# Changing a nanobody's loops against a carboxylesterase

The target was a carboxylesterase from Pseudomonadota: MLEKITLEPQALATASIIWLHGLGADGHDFVPIAEELGLLQVRYIFPHAPVRPISLNNGYPMRGWYDIFGLGLDSQQDEAGIRAMQSEIETLVQDEIARGIPAERILLAGFSQGGAMALQTALRYPHKLAGVLALSTYLPLKPTLATEKHAANQATPIFMAHGTDDSVILPATAAISRDVLRDNGYALEWHTYDMPHSVCAEEIDDIRQFLQRVLS

The starting binder was this nanobody, numbered sequentially along its chain: EVQLVESGGGLVQPGGSLRLSCAASGFSFRFSYMSWVRQAPGKGLEWVAVIGPSEARIDYVDSVKGRFTISRDNAKKSLYLQMNSLRAEDTAVYYCARGGRGAGARSVAGIDVRGQGTLVTVSS

Structure prediction before any mutation:
Amino acid sequence: MLEKITLEPQALATASIIWLHGLGADGHDFVPIAEELGLLQVRYIFPHAPVRPISLNNGYPMRGWYDIFGLGLDSQQDEAGIRAMQSEIETLVQDEIARGIPAERILLAGFSQGGAMALQTALRYPHKLAGVLALSTYLPLKPTLATEKHAANQATPIFMAHGTDDSVILPATAAISRDVLRDNGYALEWHTYDMPHSVCAEEIDDIRQFLQRVLS
Amino acid sequence: EVQLVESGGGLVQPGGSLRLSCAASGFSFRFSYMSWVRQAPGKGLEWVAVIGPSEARIDYVDSVKGRFTISRDNAKKSLYLQMNSLRAEDTAVYYCARGGRGAGARSVAGIDVRGQGTLVTVSS
């Protein structure tokens, strides 16, 4: 069971966003952005990734959803770690359903490694979700998507955003992920901003508009 | 345009203190992770410290822990590095930078160095 921060709205929650941070951060990372969004009746769930040795950083322990072996296009992915974490995030979705939020009003959001987990989980989930925010990220386990995707989320809206100067996850890597998603029939919004591996104010405005549409 | 202007460097004796400042403009400072990186003579860039927008995420390279303090003032769009108990090995050009969120944490990966830096010389 992942430890988490819950941000309750002042009014009765009618929707939930599960927001997954990037490598080395924790559940506090996106709290200020959630507050800036100014959405009413949205519960935010900010889980903390477990502390684990990260191979990219010579085994240095930090909060990570899965292990990272390299940043290149040909880098091996931690499939076992990704799939184990997918089960944990599905538990967070199930907990929100048990609290009275229907699946179609639950959105998965993530930045970088967290965005990869949001895509992995949402596109295979057997109940329709409200949407996906995939921020400065990539599509993990790309060869498995066509056989593992679930029809329940074929029409689920996807917001993808990326920095044009991102040297951590290159724009070309993100574009390949975008194209694989399009080839698999997903309708997605694709946004780029003049920034590195980051989040900017214009992006937050575009995220707000997307969330207002899909959680209306 | 993105601008990052470092200041506050100088010559100081071992054991001394300096406070570095960075004035930022042209981007969403309050939502950005900000880092200090340094380049010692004849060496590559070394990540020194990072601070997240909420200030809940602060981290340092091991060699400066307990001696350096990173801070920010979002209203002034300013980043700071208080450097105490300075050592000869801290001699470097110090750069203020955007970056350090996610996979770029604890490294120079994804660090956006734009300024000329400020020279810190620690010498007897």

All structures and binding outcomes here were predicted by computer rather than measured.

## Round 1: Arg101 to Gln and Arg106 to Tyr

Changing Arg101 to Gln and Arg106 to Tyr in the binder's CDR3 loop greatly weakened predicted binding. Arg101 had formed a salt bridge with target Asp29 and leaned on Phe111, while Arg106 had hydrogen-bonded to target Tyr60. The variant could not be placed reliably, perhaps partly because neutral glutamine cannot form a salt bridge. The starting nanobody remained the working design.

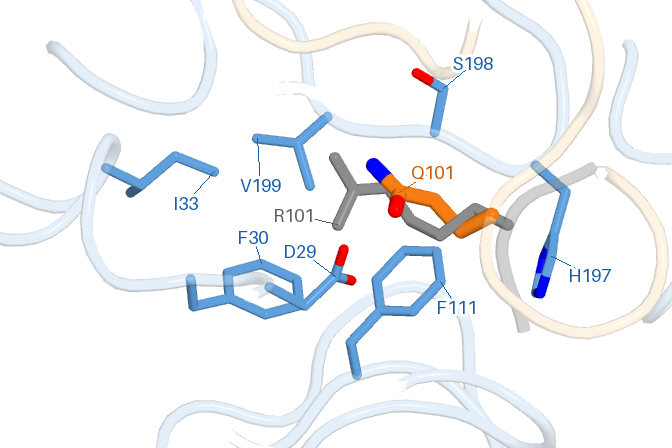
Arg101 to Gln, with the old side chain gray, the new one orange, and target residues including Asp29 and Phe111 blue. In every panel, a dashed line is a polar contact in that particular model; a bond that most other predictions lack is treated as absent in the text.

## Round 2: Gly100 to Ser and Arg101 to Trp

For predicted binding, Gly100 to Ser with Arg101 to Trp was beneficial, and both entered the working design. Ser100 rested against target His197, where glycine had made no lasting contact. Trp101 gave up the salt bridge but spread across target Asp29, Phe30, Ile33, Phe111, Ser198 and Val199, with a backbone hydrogen bond to His197. Its broad ring probably suited this largely hydrophobic patch. Elsewhere, contacts with target Tyr60 and Cys200 were lost.

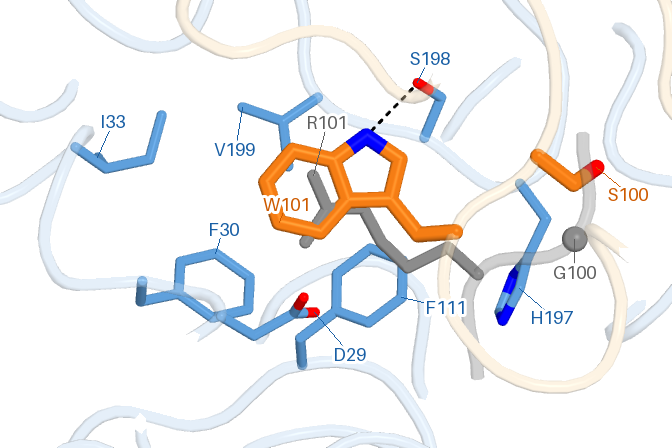
Arg101 to Trp and Gly100 to Ser beside target Phe30, Phe111 and His197.

## Round 3: Trp101 to Leu

With Trp101 to Leu, predicted binding worsened sharply. Of tryptophan's target partners, leucine kept only Phe30 and Phe111, and the backbone hydrogen bond disappeared. Hydrophobicity alone was apparently not enough without the ring's size and shape, so Trp101 stayed.

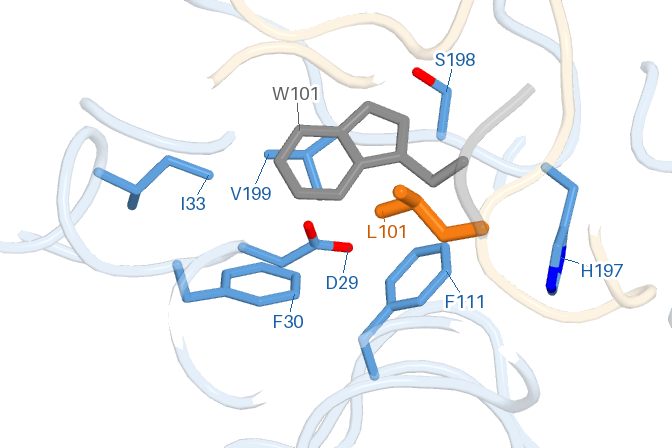
Trp101 to Leu among target Phe30, Ile33 and Phe111.

## Round 4: Pro53 to Tyr and Gly99 to Val

In the modelled complex, the variant with Pro53 to Tyr and Gly99 to Val bound far less favorably than the working design and was dropped. Pro53, in CDR2, had grazed target Pro32, and Gly99, in CDR3, had brushed target Pro196 and Ser198. No dependable arrangement emerged afterward. Proline and glycine often set a loop's shape, which either bulkier replacement may have disturbed.

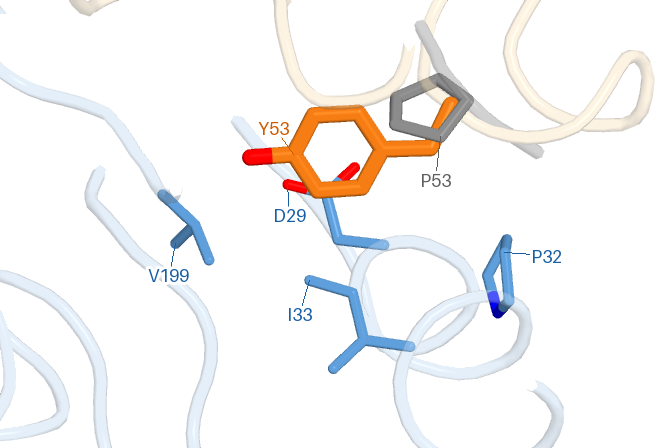
Pro53 to Tyr near target Asp29, Pro32 and Ile33.

## Round 5: Arg30 to His and Trp101 to Thr

The mutant with Arg30 to His and Trp101 to Thr looked like a large step backward in the prediction, and neither change was kept. Arg30, in CDR1, had formed a salt bridge with target Glu36. Shorter, mostly neutral histidine was unlikely to preserve it, and threonine was probably too small for tryptophan's patch, but the new complex was too uncertain to show this.

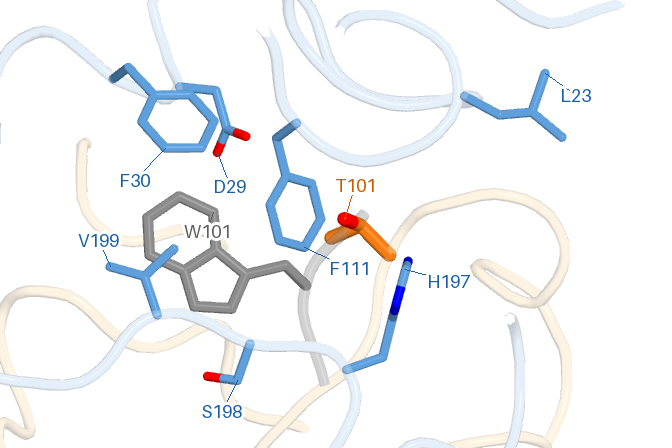
Trp101 to Thr with target Phe30, Phe111 and His197.

## Round 6: Ala56 to Gly and Gly99 to Ser

Changing Ala56 to Gly and Gly99 to Ser in the binder left predicted binding about as it was. Ala56, in CDR2, had sat against target His28, whereas glycine only skimmed His28 and Asp26. Ser99 lost glycine's faint contacts and found no steady partner. These small contacts seemed to matter little, and the working design stood.

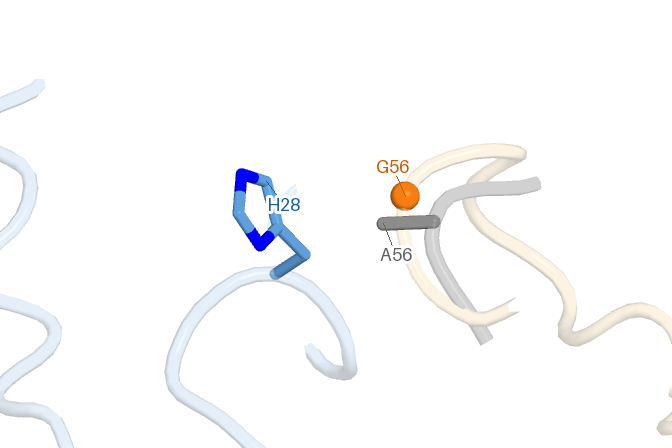
Ala56 to Gly next to target His28.

## Round 7: Phe31 to Val and Gly102 to Trp

For computed binding, Phe31 to Val with Gly102 to Trp was highly detrimental, and the pair was discarded. Phe31, in CDR1, had nestled against Ile33, Glu36, Ala201 and Ile204 on the target's helices, while Gly102 had lightly touched target Leu23 and Ala25. The variant had no trustworthy placement. Valine may have left a gap, or tryptophan may have crowded CDR3.

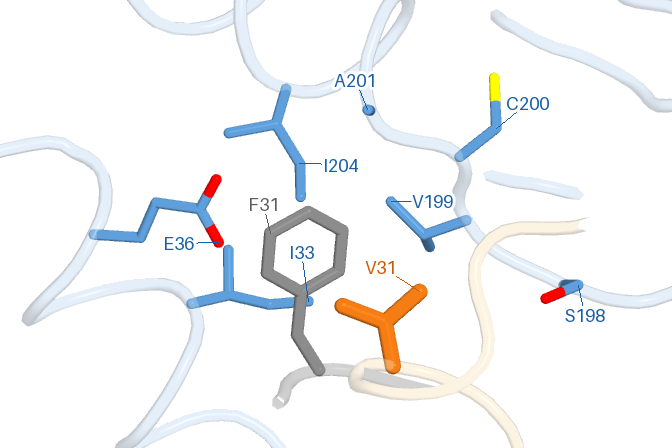
Phe31 to Val facing target Ile33, Glu36, Ala201 and Ile204.

## Round 8: Ala56 to Lys and Ser100 to Leu

With Ala56 to Lys and Ser100 to Leu, predicted binding worsened, so the working design stayed as it was. Lys56 still lay against target His28, and Leu100 reached target Pro196 as well as His197. The contacts did not explain the decline.

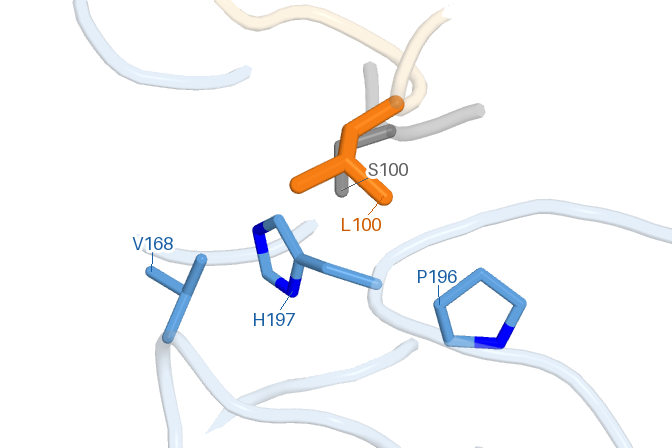
Ser100 to Leu near target Val168, Pro196 and His197.

## Round 9: Gly104 to Met

In the modelled complex, the Gly104 to Met variant bound more favorably than the working design and replaced it. Glycine had held no steady contact at this CDR3 position, whereas methionine reached Val168 in a target loop. The flexible, nonpolar side chain probably helped by covering that hydrophobic residue.

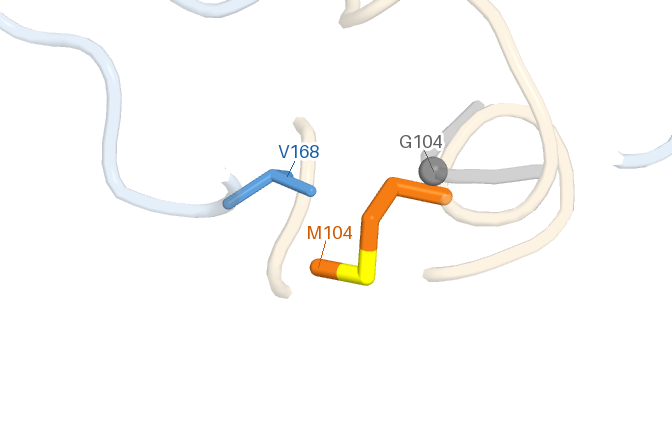
Gly104 to Met beside target Val168.

## Round 10: Ser100 to Arg

The Ser100 to Arg mutant looked like a step backward for predicted binding. Arginine hydrogen-bonded to target Ser167 but gave up serine's contact with target His197. A long, charged side chain may have fitted this spot less well than a compact one, and Ser100 was retained.

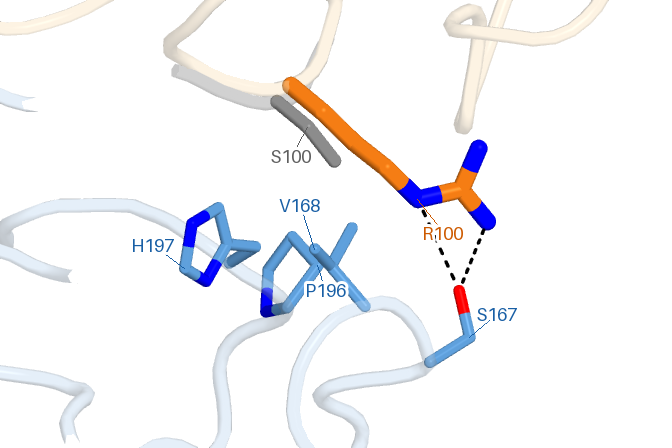
Ser100 to Arg with target Ser167, Pro196 and His197.

## Round 11: Trp101 to Arg

Reverting Trp101 to Arg in the binder greatly weakened predicted binding. Arginine regained its salt bridge to target Asp29 and kept the His197 backbone bond, but no longer covered Ile33 or Val199. Binder Tyr33 and Ser54 also lost packing, although some contacts appeared elsewhere. This lone change suggested that aromatic coverage was worth more here than a charge pair, and Trp101 stayed.

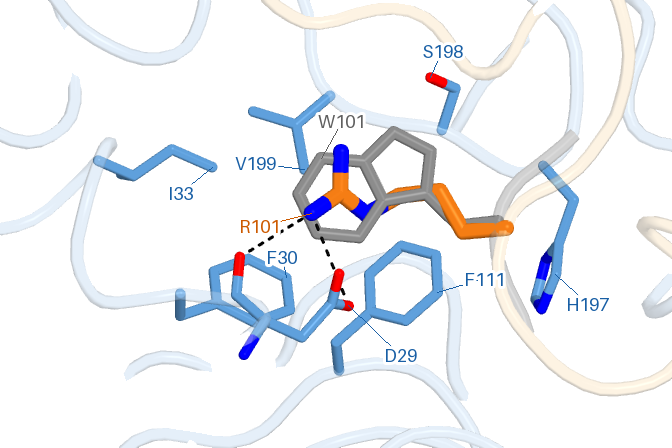
Trp101 to Arg among target Asp29, Ile33, Phe111 and Val199.

## Round 12: Ser100 to Gly and Ala103 to Gly

For predicted binding, Ser100 to Gly with Ala103 to Gly was strongly detrimental, and both were rejected. Position 100 lost its contact with target His197. Ala103 had packed against target Leu23 and shared a backbone hydrogen bond with it, but glycine merely grazed Leu23 and Asn57. The binder shifted, and its Trp101 lost the backbone bond to target His197. The extra glycines may have made CDR3 too flexible.

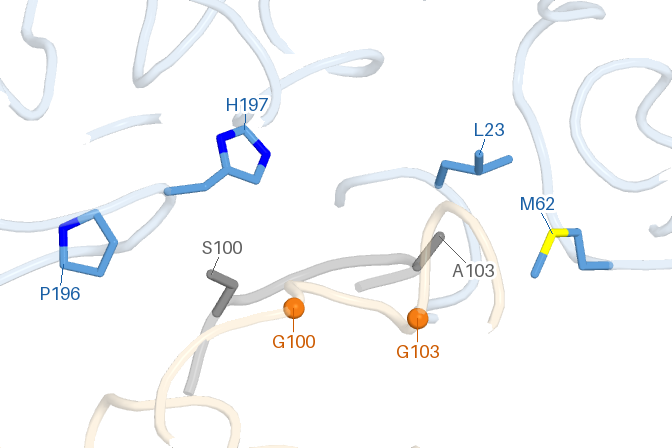
Ala103 to Gly and Ser100 to Gly near target Leu23 and His197.

## Round 13: Trp101 to Arg and Ala103 to Gly

With Trp101 to Arg and Ala103 to Gly, computed binding worsened steeply, and neither was adopted. Arginine again paired with target Asp29 but covered less of the hydrophobic patch. Gly103 let go of target Leu23, which binder Met104 now touched. Since arginine alone had already been very costly, glycine's share was unclear.

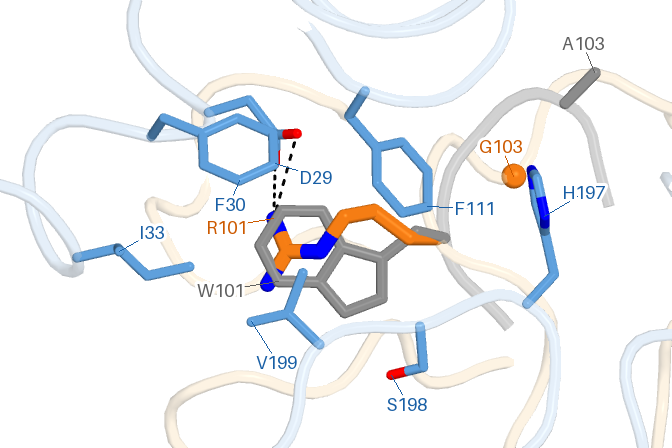
Trp101 to Arg and Ala103 to Gly with target Asp29, Phe30 and Phe111.

## Round 14: Phe31 to Leu and Asp112 to Glu

In the modelled complex, the variant with Phe31 to Leu and Asp112 to Glu bound far less favorably than the working design and was set aside. Leu31 kept target Ile33 and gained Ala201, but lost Pro32, Glu36 and Ile204. Asp112, in CDR3, had rested on target Pro196, while the longer glutamate approached negatively charged target Asp165. Lost packing, charge repulsion or both could have been responsible.

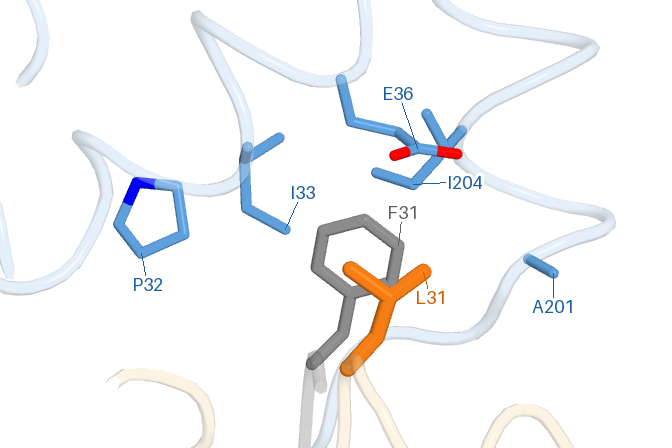
Phe31 to Leu facing target Pro32, Ile33, Glu36 and Ile204.

## Round 15: Glu55 to Asp and Ala109 to Glu

The mutant with Glu55 to Asp and Ala109 to Glu looked like an improvement in the prediction and became the working design. Neither position, in CDR2 and CDR3 respectively, held a steady target contact before or after. Elsewhere, binder Ser28, Phe31 and Arg57 gained packing against target Cys200, Ala201 and Asp26, respectively. The benefit was probably indirect and could not be assigned to either change.

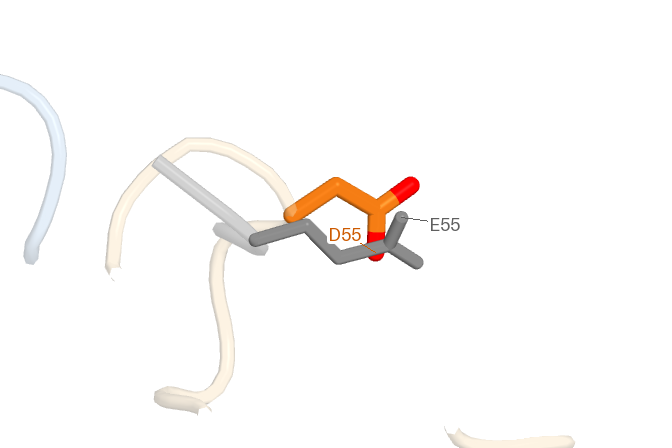
Glu55 to Asp, with no target residue near enough to draw.

## Round 16: Phe31 to Ile and Gly102 to Val

Changing Phe31 to Ile and Gly102 to Val in the binder severely weakened predicted binding, and neither was carried forward. Phe31 had spanned target Ile33, Glu36, Ala201 and Ile204, and Gly102 had just brushed target Leu23. The variant's position could not be predicted with confidence. A branched side chain may have been a poor substitute for the flat ring, or too restrictive in glycine's place.

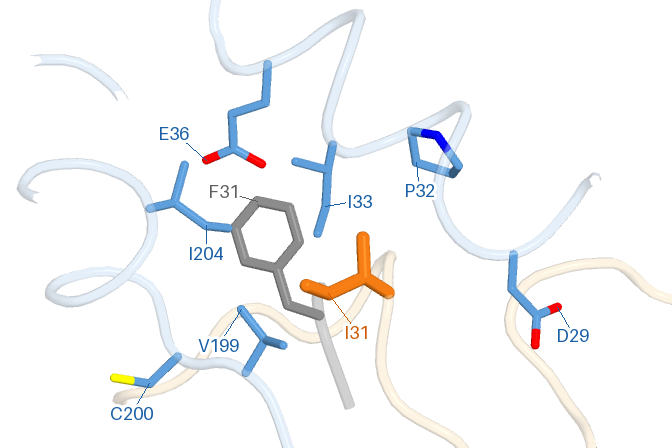
Phe31 to Ile near target Ile33, Glu36 and Ile204.

## The final design

The best design combined Glu55 to Asp, Gly100 to Ser, Arg101 to Trp, Gly104 to Met and Ala109 to Glu. It was predicted to bind far better than the starting nanobody, through a confidently modelled interface.

Its sequence was: EVQLVESGGGLVQPGGSLRLSCAASGFSFRFSYMSWVRQAPGKGLEWVAVIGPSDARIDYVDSVKGRFTISRDNAKKSLYLQMNSLRAEDTAVYYCARGSWGAMARSVEGIDVRGQGTLVTVSS

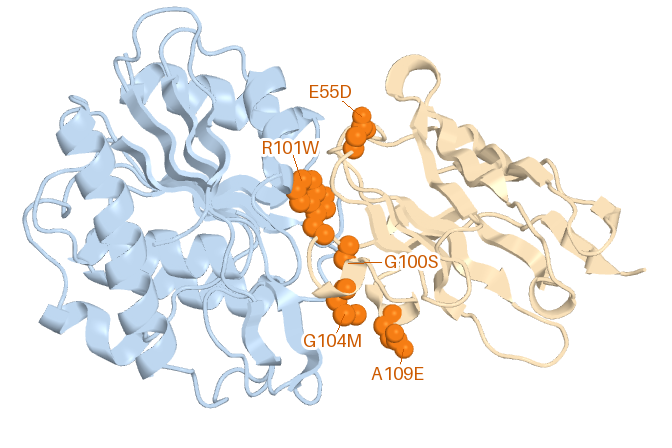
The final complex, with the target pale blue, the binder pale orange and the changed side chains as orange spheres.

## What this target wanted from a binder

The predictions most clearly favored tryptophan at binder position 101, covering the patch around target Phe30, Ile33, Phe111 and Val199. Nearby, they favored compact Ser100 against target His197, Ala103 against target Leu23, and nonpolar Met104 reaching target Val168. Binder Asp55 and Glu109 were favored as a pair, without steady contacts of their own.

The binder's aromatic Phe31 lay against the target's helices, and polar contacts completed the modelled interface. Binder Arg30 paired with target Glu36, binder Arg57 paired with target Asp26 and Asp29, and binder Tyr33 hydrogen-bonded to target Asp29. None of these binder positions was tested alone.

In the binder, the predictions disfavored leucine or arginine at 101 and arginine at 100. Paired changes suggested, less certainly, avoiding aliphatic replacements for Phe31, bulk at 53, 99 or 102, glycine at 103, and a longer acidic side chain at 112, close to target Asp165.